Target, a chromosome partitioning protein from Gammaproteobacteria: MTIELKQLSQLQALFKVLSSGAHINRLQETELWLDLEKHYVSYESLFSALGFALVLDGRGFAYFKTEQASAYTGKLTRRLALLLMLLFEYQADQGLHLFQFQQWRIDGPLLEKLCQHYHAMLEAEEMANPQALKETLERAARVGFALFDDGSFWLLPAVHRYLDLFEELAQADKPELDQLVPVSAETNDDAAEEIQEEIV

Starting minibinder, 73 residues: MSVLEVLKELLRQIKKADNLREGYAVFRKTRSFVRENKDGVDDKEFQKLVSRIDRKFLQKFIPNLTPDDFDRR

Computed backbone of the complex, before any changes:
């Protein structure tokens, strides 16, 4: 395979974004996206030779797949995952279609509702206030999961990475789910006291 | 089975869950149960048990709650 470097007009810009751990979203970085899509085979081969696994998703986002994580770097990732999980759960409970997540206005009133509805879970990650949720979304915006516009945050196509995970988990193995349910049929009325020992 | 007894069983189930998929199933059951039992939401013991289930889920599985393949182990 021969790579014609002069044809890769966005190589430096693409590598700067992707190697920083950020996403290319089709509508937000259209010039970068078009070059990446047009020369995908060359970019994929070049980045693979450098040890970077390029993912280009047909839903309009691209990134370098990570194969490593540290416990300290994972704290920010955990907060974003928690925020998105609770946001999707809340919006589903409100009757909204999850595949329309890019149309959701994420404003102060919505963040307040999340804090009220999921206070205990958010408190476990020190996120049980709207300012902490805004800071998480600001960090998400720096890596291309969100943008701030018109006084609100808006989720970008790259959030499909999280939605895919949550949907896979929601379609979980029914045999595993069935095993968890049948245990309630017999003796559990009498066994409730044991639960308190394990919490302390 | 009373409302509180169901929540105590869900707490037992999250403690026994061995992977993210099992833990998430318990989390989803807890959400459905809370939604179906709105009258119980004002009860302190109800809220305490729900909080304990949710915190146990986070303690065990939040490191795996990521689209990255490495962190889902």
């Amino acid at each position: 395979m021969t790579i014609e470097l002069k044809q890769l007009s966005q190589l430096q810009a693409l590598f700067k974004v992707l190697s920083s751990g950020a996403h290319i979203n089709r509508l937000q970085e259209t010039e970068l996206w078009l070059d990446l899509e047009k020369h995908y085979v060359s970019y994929e081969s070049l980045f693979s030779a450098l040890g970077f696994a390029l993912v280009l998703d047909g839903r309009g986002f691209a990134y370098f797949k990570t194969e490593q994580a540290s416990a300290y770097t994972g704290k920010l990732t955990r907060r974003l995952a928690l925020l998105l999980m609770l946001l999707f759960e809340y919006q589903a409970d409100q009757g909204l279609h999850l595949f329309q997540f890019q149309q959701w206005r994420i404003d102060g009133p919505l963040l307040e509702k999340l804090c009220q509805h999921y206070h205990a879970m958010l408190e476990a990650e020190e996120m049980a206030n709207p300012q902490a949720l805004k800071e998480t979304l600001e960090r998400a915006a720096r890596v291309g999961f969100a943008l701030f516009d018109d006084g609100s945050f808006w989720l970008l196509p790259a959030v499909h990475r999280y939605l895919d995970l949550f949907e896979e988990l929601a379609q979980a193995d029914k045999p595993e789910l069935d095993q968890l349910v049948p245990v309630s049929a017999e003796t559990n009325d009498d066994a409730a006291e044991e639960i308190q020992e394990e919490i302390v | 089975m009373s409302v509180l007894e169901v929540l105590k069983e869900l707490l037992r189930q999250i403690k026994k869950a061995d992977n993210l998929r099992e833990g998430y199933a318990v989390f989803r059951k807890t959400r459905s149960f809370v939604r179906e039992n709105k009258d119980g939401v004002d009860d302190k013991e109800f809220q305490k048990l729900v909080s304990r289930i949710d915190r146990k889920f986070l303690q065990k599985f939040i490191p795996n709650l990521t689209p990255d393949d490495f962190d889902r182990r």

The site was a largely helical face of the target. Its hydrophobic centre included Ala81, Met85, Leu86, Met121, Phe166 and Leu169, bordered by charged residues such as Glu89, Asp93, Arg161 and Glu168. The binder covered the centre with its second and third helices and the following loop, and its arginines paired with the acidic border. All structures and binding effects here were computed with a model, not measured.

Design 1 changed leucine 65 to isoleucine and ranked far worse than its parent, the starting binder. From a loop, leucine had touched target Ala81, Met85 and Phe166. Isoleucine exchanged Met85 for target Leu165, and the binder shifted. Branching next to the backbone probably fitted this pocket poorly despite the similar hydrophobicity.

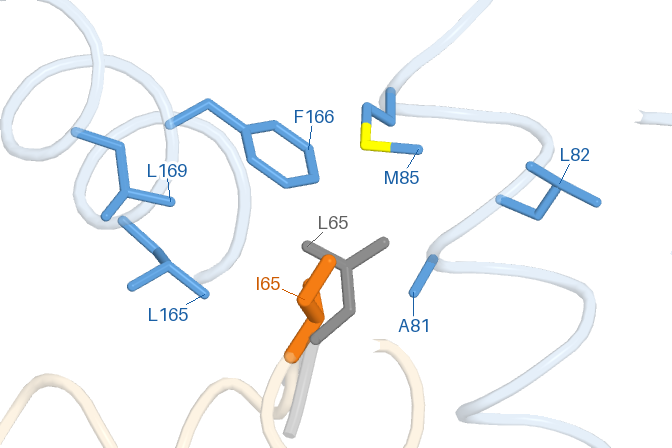
Leucine 65 (gray, old) to isoleucine (orange, new), with target residues in blue, including Ala81, Met85, Leu165 and Phe166. Throughout, dashed lines are the polar contacts of just the one model drawn; some don't hold up in repeat predictions, and the text doesn't count them.

Design 2, arginine 52 to glutamine, left predicted binding unchanged. In helix 3, arginine had only grazed target Ile195, and glutamine found no lasting partner, so there seemed little to lose. The parent was kept.

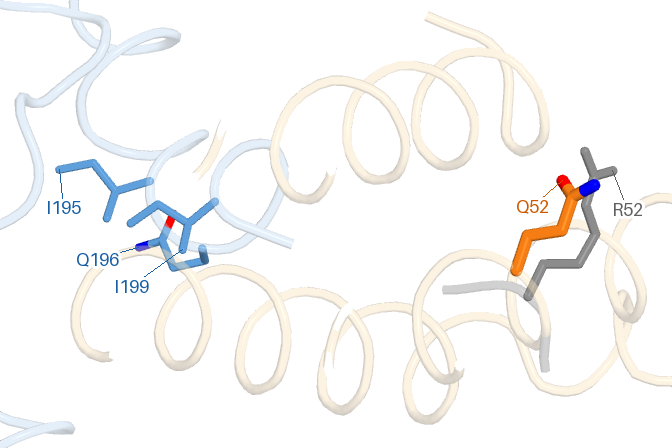
Arginine 52 to glutamine, near target Ile195, Gln196 and Ile199.

Design 3 combined leucine 58 to valine with aspartate 71 to asparagine and was predicted to improve binding. In helix 3, leucine had rested on target Met121; valine also reached Leu82, Ala124 and Glu125. Position 71, in helix 4, went from brushing target Ala69 to brushing Lys65. Binder Ile62 picked up target Leu82 as well. The smaller valine may have let the helix settle closer, but neither edit was tried alone. This design became the parent.

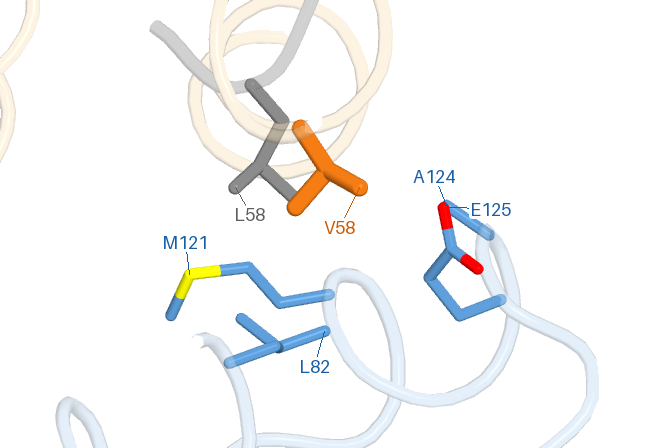
Leucine 58 to valine, with target Leu82, Met121, Ala124 and Glu125.

Design 4 changed lysine 8 to arginine and ranked level with the parent. Neither side chain, in helix 1, held a contact with the target, and the charge was conserved. The edit was dropped.

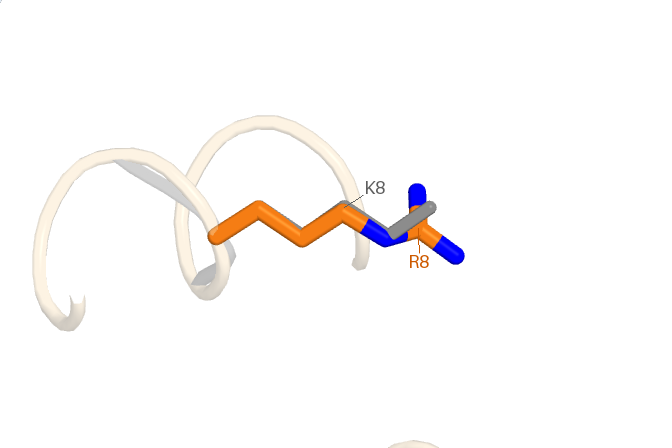
Lysine 8 to arginine, with the old binder overlaid on the new pose and no target residue close enough to draw.

Design 5 paired aspartate 54 to tyrosine with aspartate 68 to threonine, for a predicted loss. In helix 3, Asp54 had leaned on target Met121. Tyrosine instead hydrogen-bonded to the backbone of target Arg78 and Leu82 and touched Met85 and Glu125, with the binder in a different pose. In helix 4, Thr68 lacked the salt bridge to target Arg161 and only skimmed Ser20 and Gly21. The bulky ring, the lost charge or both could have been responsible.

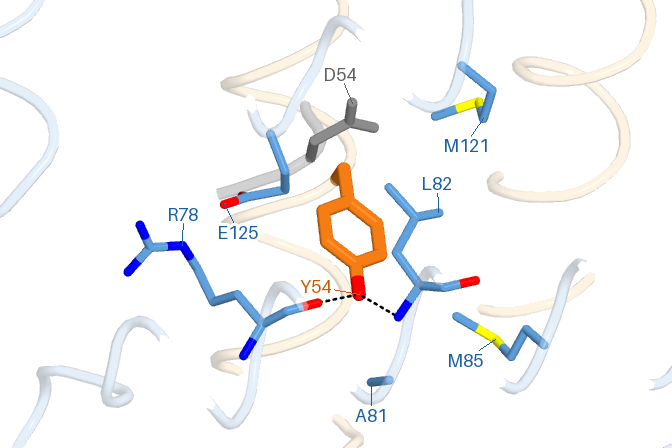
Aspartate 54 to tyrosine, overlaid on the new pose, with target Arg78, Leu82, Met85 and Met121.

Design 6, methionine 1 to valine, made no appreciable difference to predicted binding and was set aside. The binder's N-terminal residue had no stable hold on the target in either form.

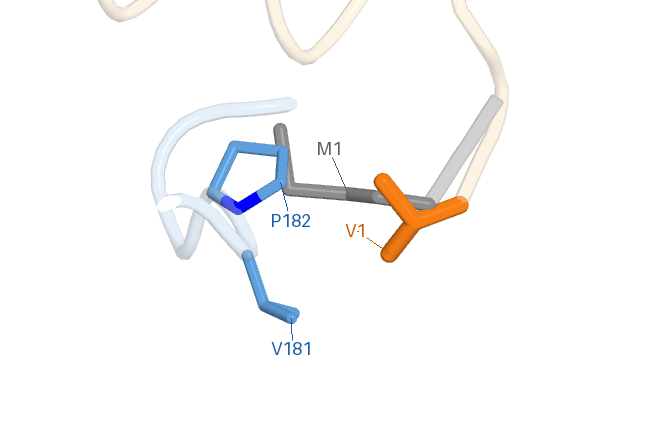
Methionine 1 to valine, overlaid near target Val181 and Pro182.

Design 7 changed arginine 12 to lysine, and predicted binding was unchanged. Arginine had been unengaged in helix 1, whereas lysine formed a salt bridge with target Asp190. Surface charge pairs often barely repay the cost of shedding water, which may have applied here. The parent stayed.

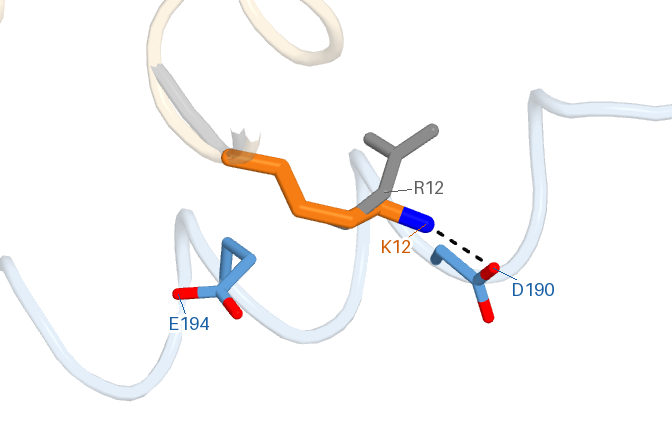
Arginine 12 to lysine, overlaid near target Asp190 and Glu194.

Design 8, arginine 21 to tyrosine, ranked about the same and was not kept. In helix 2, a salt bridge with target Glu168 became a hydrogen bond, while the ring retained target Ala172 and added Leu169. The extra packing may have offset the lost charge pair.

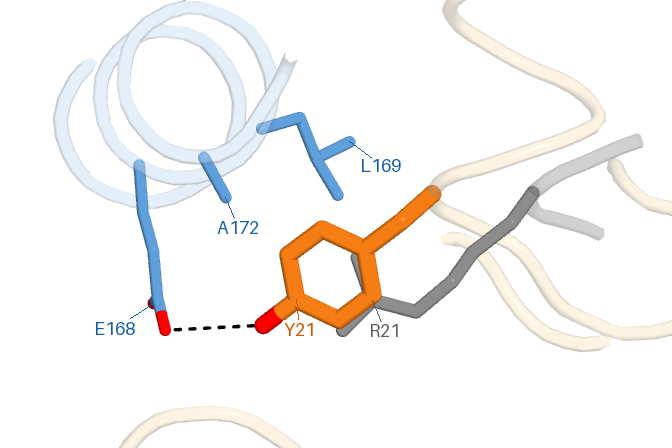
Arginine 21 to tyrosine, with target Glu168, Leu169 and Ala172.

Design 9 changed phenylalanine 70 to leucine and gave a predicted gain. The ring, in helix 4, had scarcely reached target Asp164 and Glu168. Leucine lay against target Arg161 and Tyr162, whose aliphatic stem and aromatic ring plausibly suited a hydrophobic side chain better. As the pose adjusted, binder Asn71 hydrogen-bonded to target Arg161 and binder Pro67 met target Thr73, although binder Phe27 left target Met85 and Glu89. This became the parent, carrying Val58, Leu70 and Asn71.

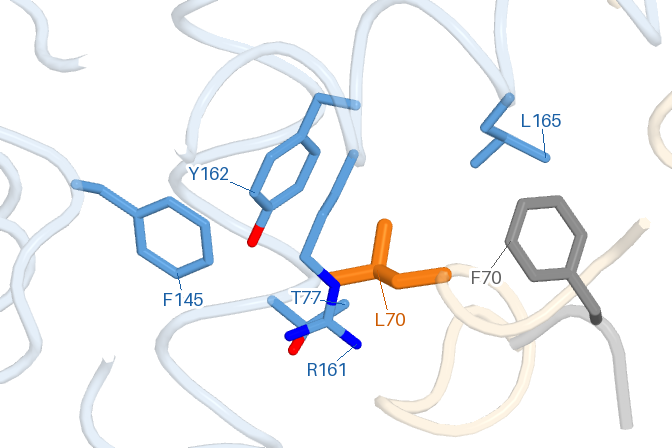
Phenylalanine 70 to leucine, overlaid among target Thr77, Phe145, Arg161, Tyr162 and Leu165.

Design 10 joined lysine 8 to arginine with aspartate 68 to glutamate; predicted binding held steady. In this parent, Lys8 touched target Val183, a contact that arginine lost. Asp68 had sat near the like-charged target Glu67, while glutamate rested on Thr66. New backbone hydrogen bonds from binder Leu70 and Arg72 to target Arg161 and Tyr63, respectively, brought no net benefit. Neither edit was retained.

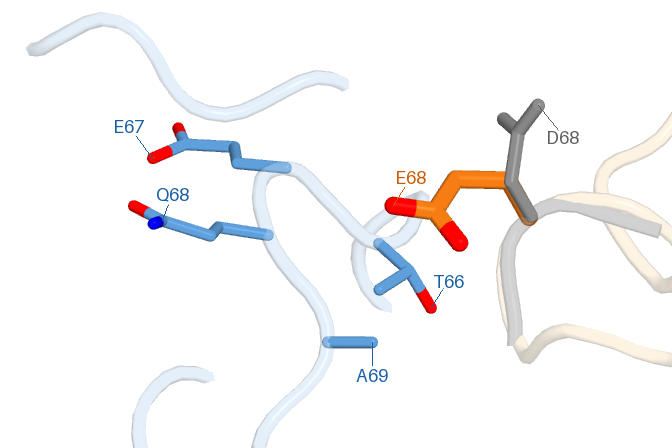
Aspartate 68 to glutamate, beside target Thr66, Glu67, Gln68 and Ala69.

Design 11, proline 63 to glycine, ranked alongside the parent and did not replace it. Late in helix 3, proline had only glanced off target Arg78, and glycine lay just as lightly against Arg78 and Glu125. The proline ring appeared dispensable.

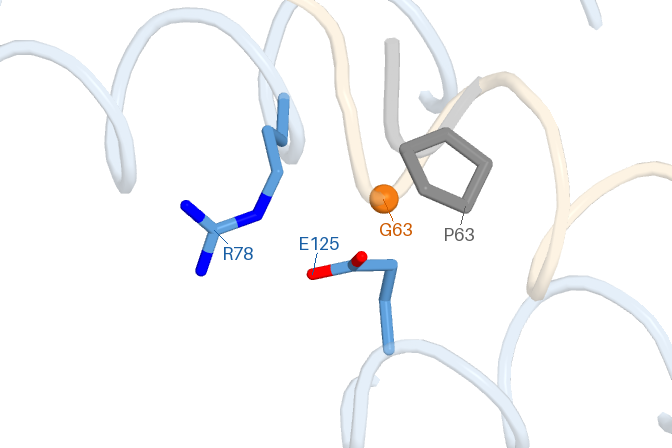
Proline 63 to glycine, near target Arg78 and Glu125.

Design 12 changed aspartate 18 to lysine, with no predicted gain or loss. This loop position engaged the target with neither charge. Binder Arg21 lost its salt bridge to target Glu168, suggesting that the pair contributed little. The parent was retained.

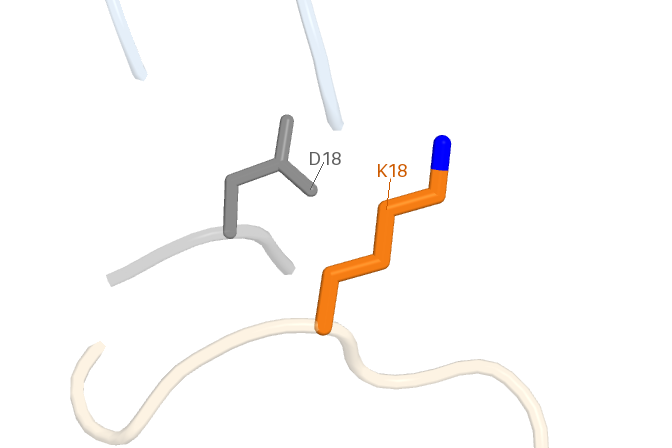
Aspartate 18 to lysine, with no target residue close enough to draw.

Design 13 combined lysine 15 to serine with arginine 52 to glycine and ranked about the same. In the parent, Lys15 of helix 1 paired with target Asp190, and Arg52 now formed salt bridges with target Asp190 and Glu193. Neither replacement kept a contact, so this acidic helix near the target's C-terminus seemed to add little to predicted binding. The edits were not carried forward.

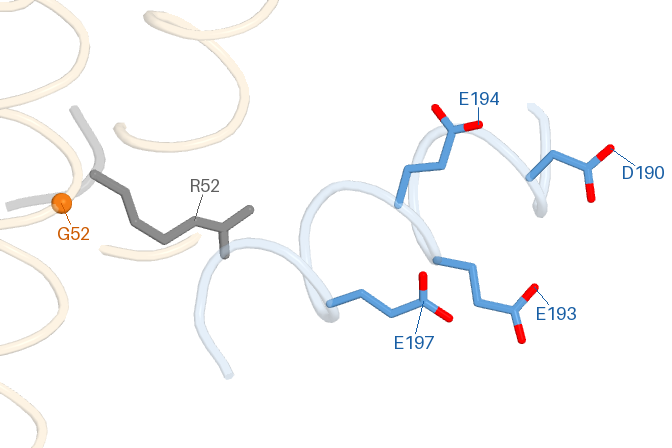
Arginine 52 to glycine, with target Asp190, Glu193, Glu194 and Glu197.

Design 14 made the edit aspartate 68 to glutamate alone, and predicted binding was unchanged. The longer side chain lay along target Thr66 and Glu67 and hydrogen-bonded to the backbone of Ala69. It still placed a negative charge by that acidic loop, which perhaps limited any benefit. Asp68 stayed.

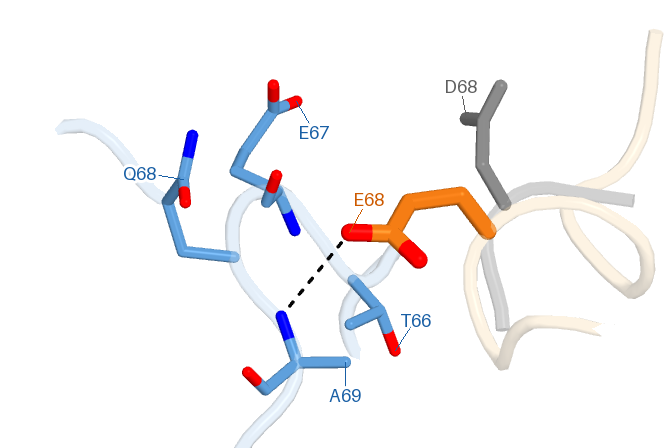
Aspartate 68 to glutamate, with the target segment from Thr66 to Ala69.

Design 15, leucine 20 to lysine, was predicted to impair binding severely. Leucine, in helix 2, had sat against target Leu169. The edited binder could not be placed reliably, so there were no new contacts to interpret. A charge at this hydrophobic contact was a likely cause.

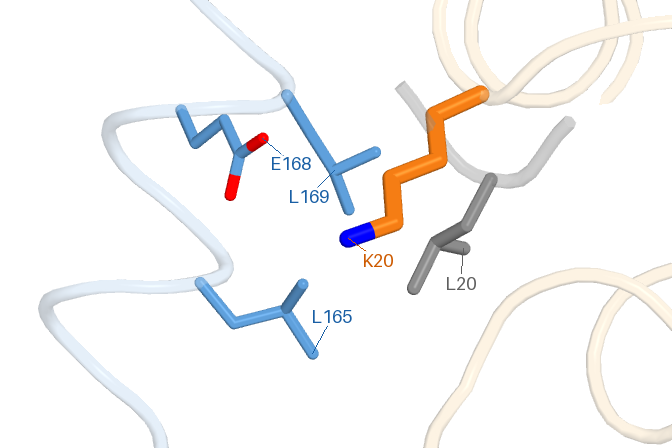
Leucine 20 to lysine, with target Leu165, Glu168 and Leu169.

Design 16 changed asparagine 64 to glycine, and predicted binding was reduced. Neither residue, at the end of helix 3, had a persistent target partner, so direct contacts did not explain the loss. Further along, binder Pro67 left target Thr73 and binder Leu70 left target Arg161 and Tyr162, while binder Phe27 and Ile62 gained packing. Glycine may have loosened the turn that positioned helix 4.

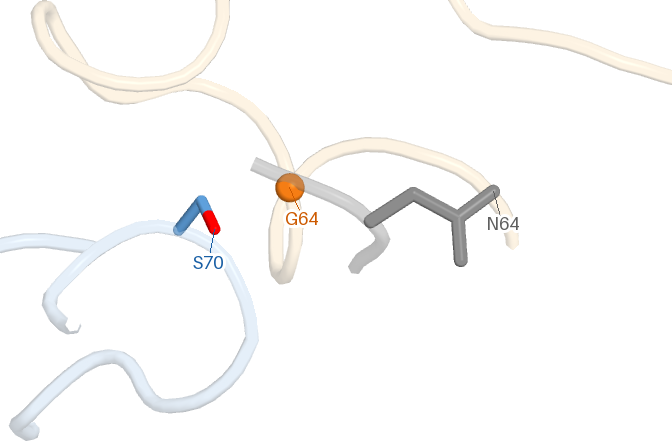
Asparagine 64 to glycine, near target Ser70.

Design 17, glutamate 22 to arginine, ranked level with the parent and was not adopted. Neither side chain made a lasting target contact from helix 2. The salt bridge between binder Arg21 and target Glu168 again disappeared at no evident cost.

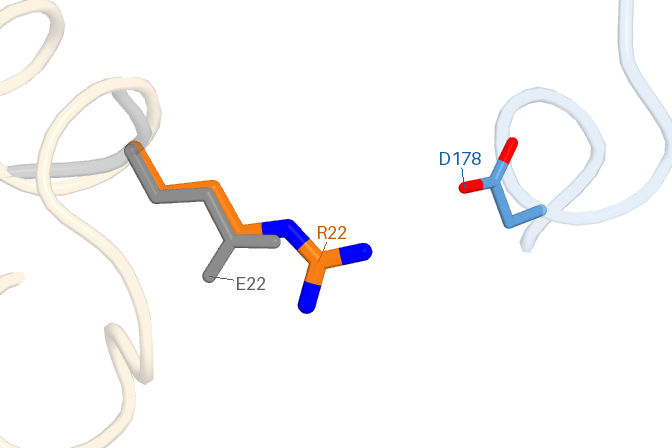
Glutamate 22 to arginine, overlaid near target Asp178.

The best overall was design 9, which ranked far better than the start and had a confidently predicted interface. It carried leucine 58 to valine, phenylalanine 70 to leucine and aspartate 71 to asparagine.

Its sequence: MSVLEVLKELLRQIKKADNLREGYAVFRKTRSFVRENKDGVDDKEFQKLVSRIDRKFVQKFIPNLTPDDLNRR

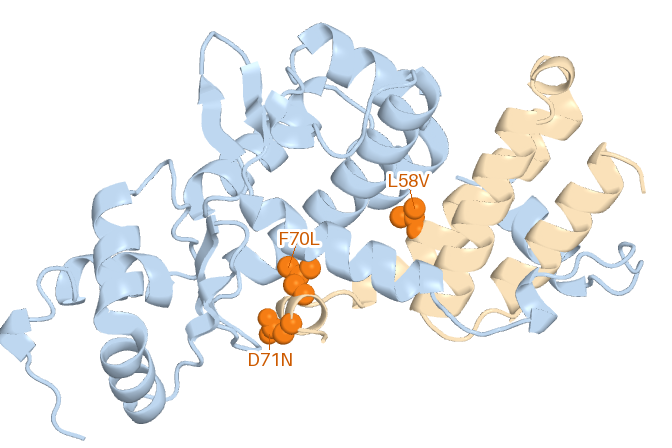
The whole final complex, with the target pale blue, the binder pale orange and the side chains that differ from the start as orange spheres.

For this target, the predictions favored closely fitted hydrophobic side chains. On the binder, that meant leucine at 20 against target Leu169, leucine at 65, which began against target Ala81, Met85 and Phe166, and leucine at 70 against target Arg161 and Tyr162. A compact valine at 58, facing target Leu82, Met121 and Ala124, was favored together with a neutral, hydrogen-bonding asparagine at 71. Binder Tyr24, Phe27, Phe57 and Ile62 covered the rest of the hydrophobic centre, though no edit tested them.

Binder position 21 accepted arginine or tyrosine, and making or breaking salt bridges around target Asp190 had little predicted effect. The predictions disfavored lysine at binder position 20, beta-branched isoleucine at 65, glycine at 64, and tyrosine at 54 combined with threonine at 68.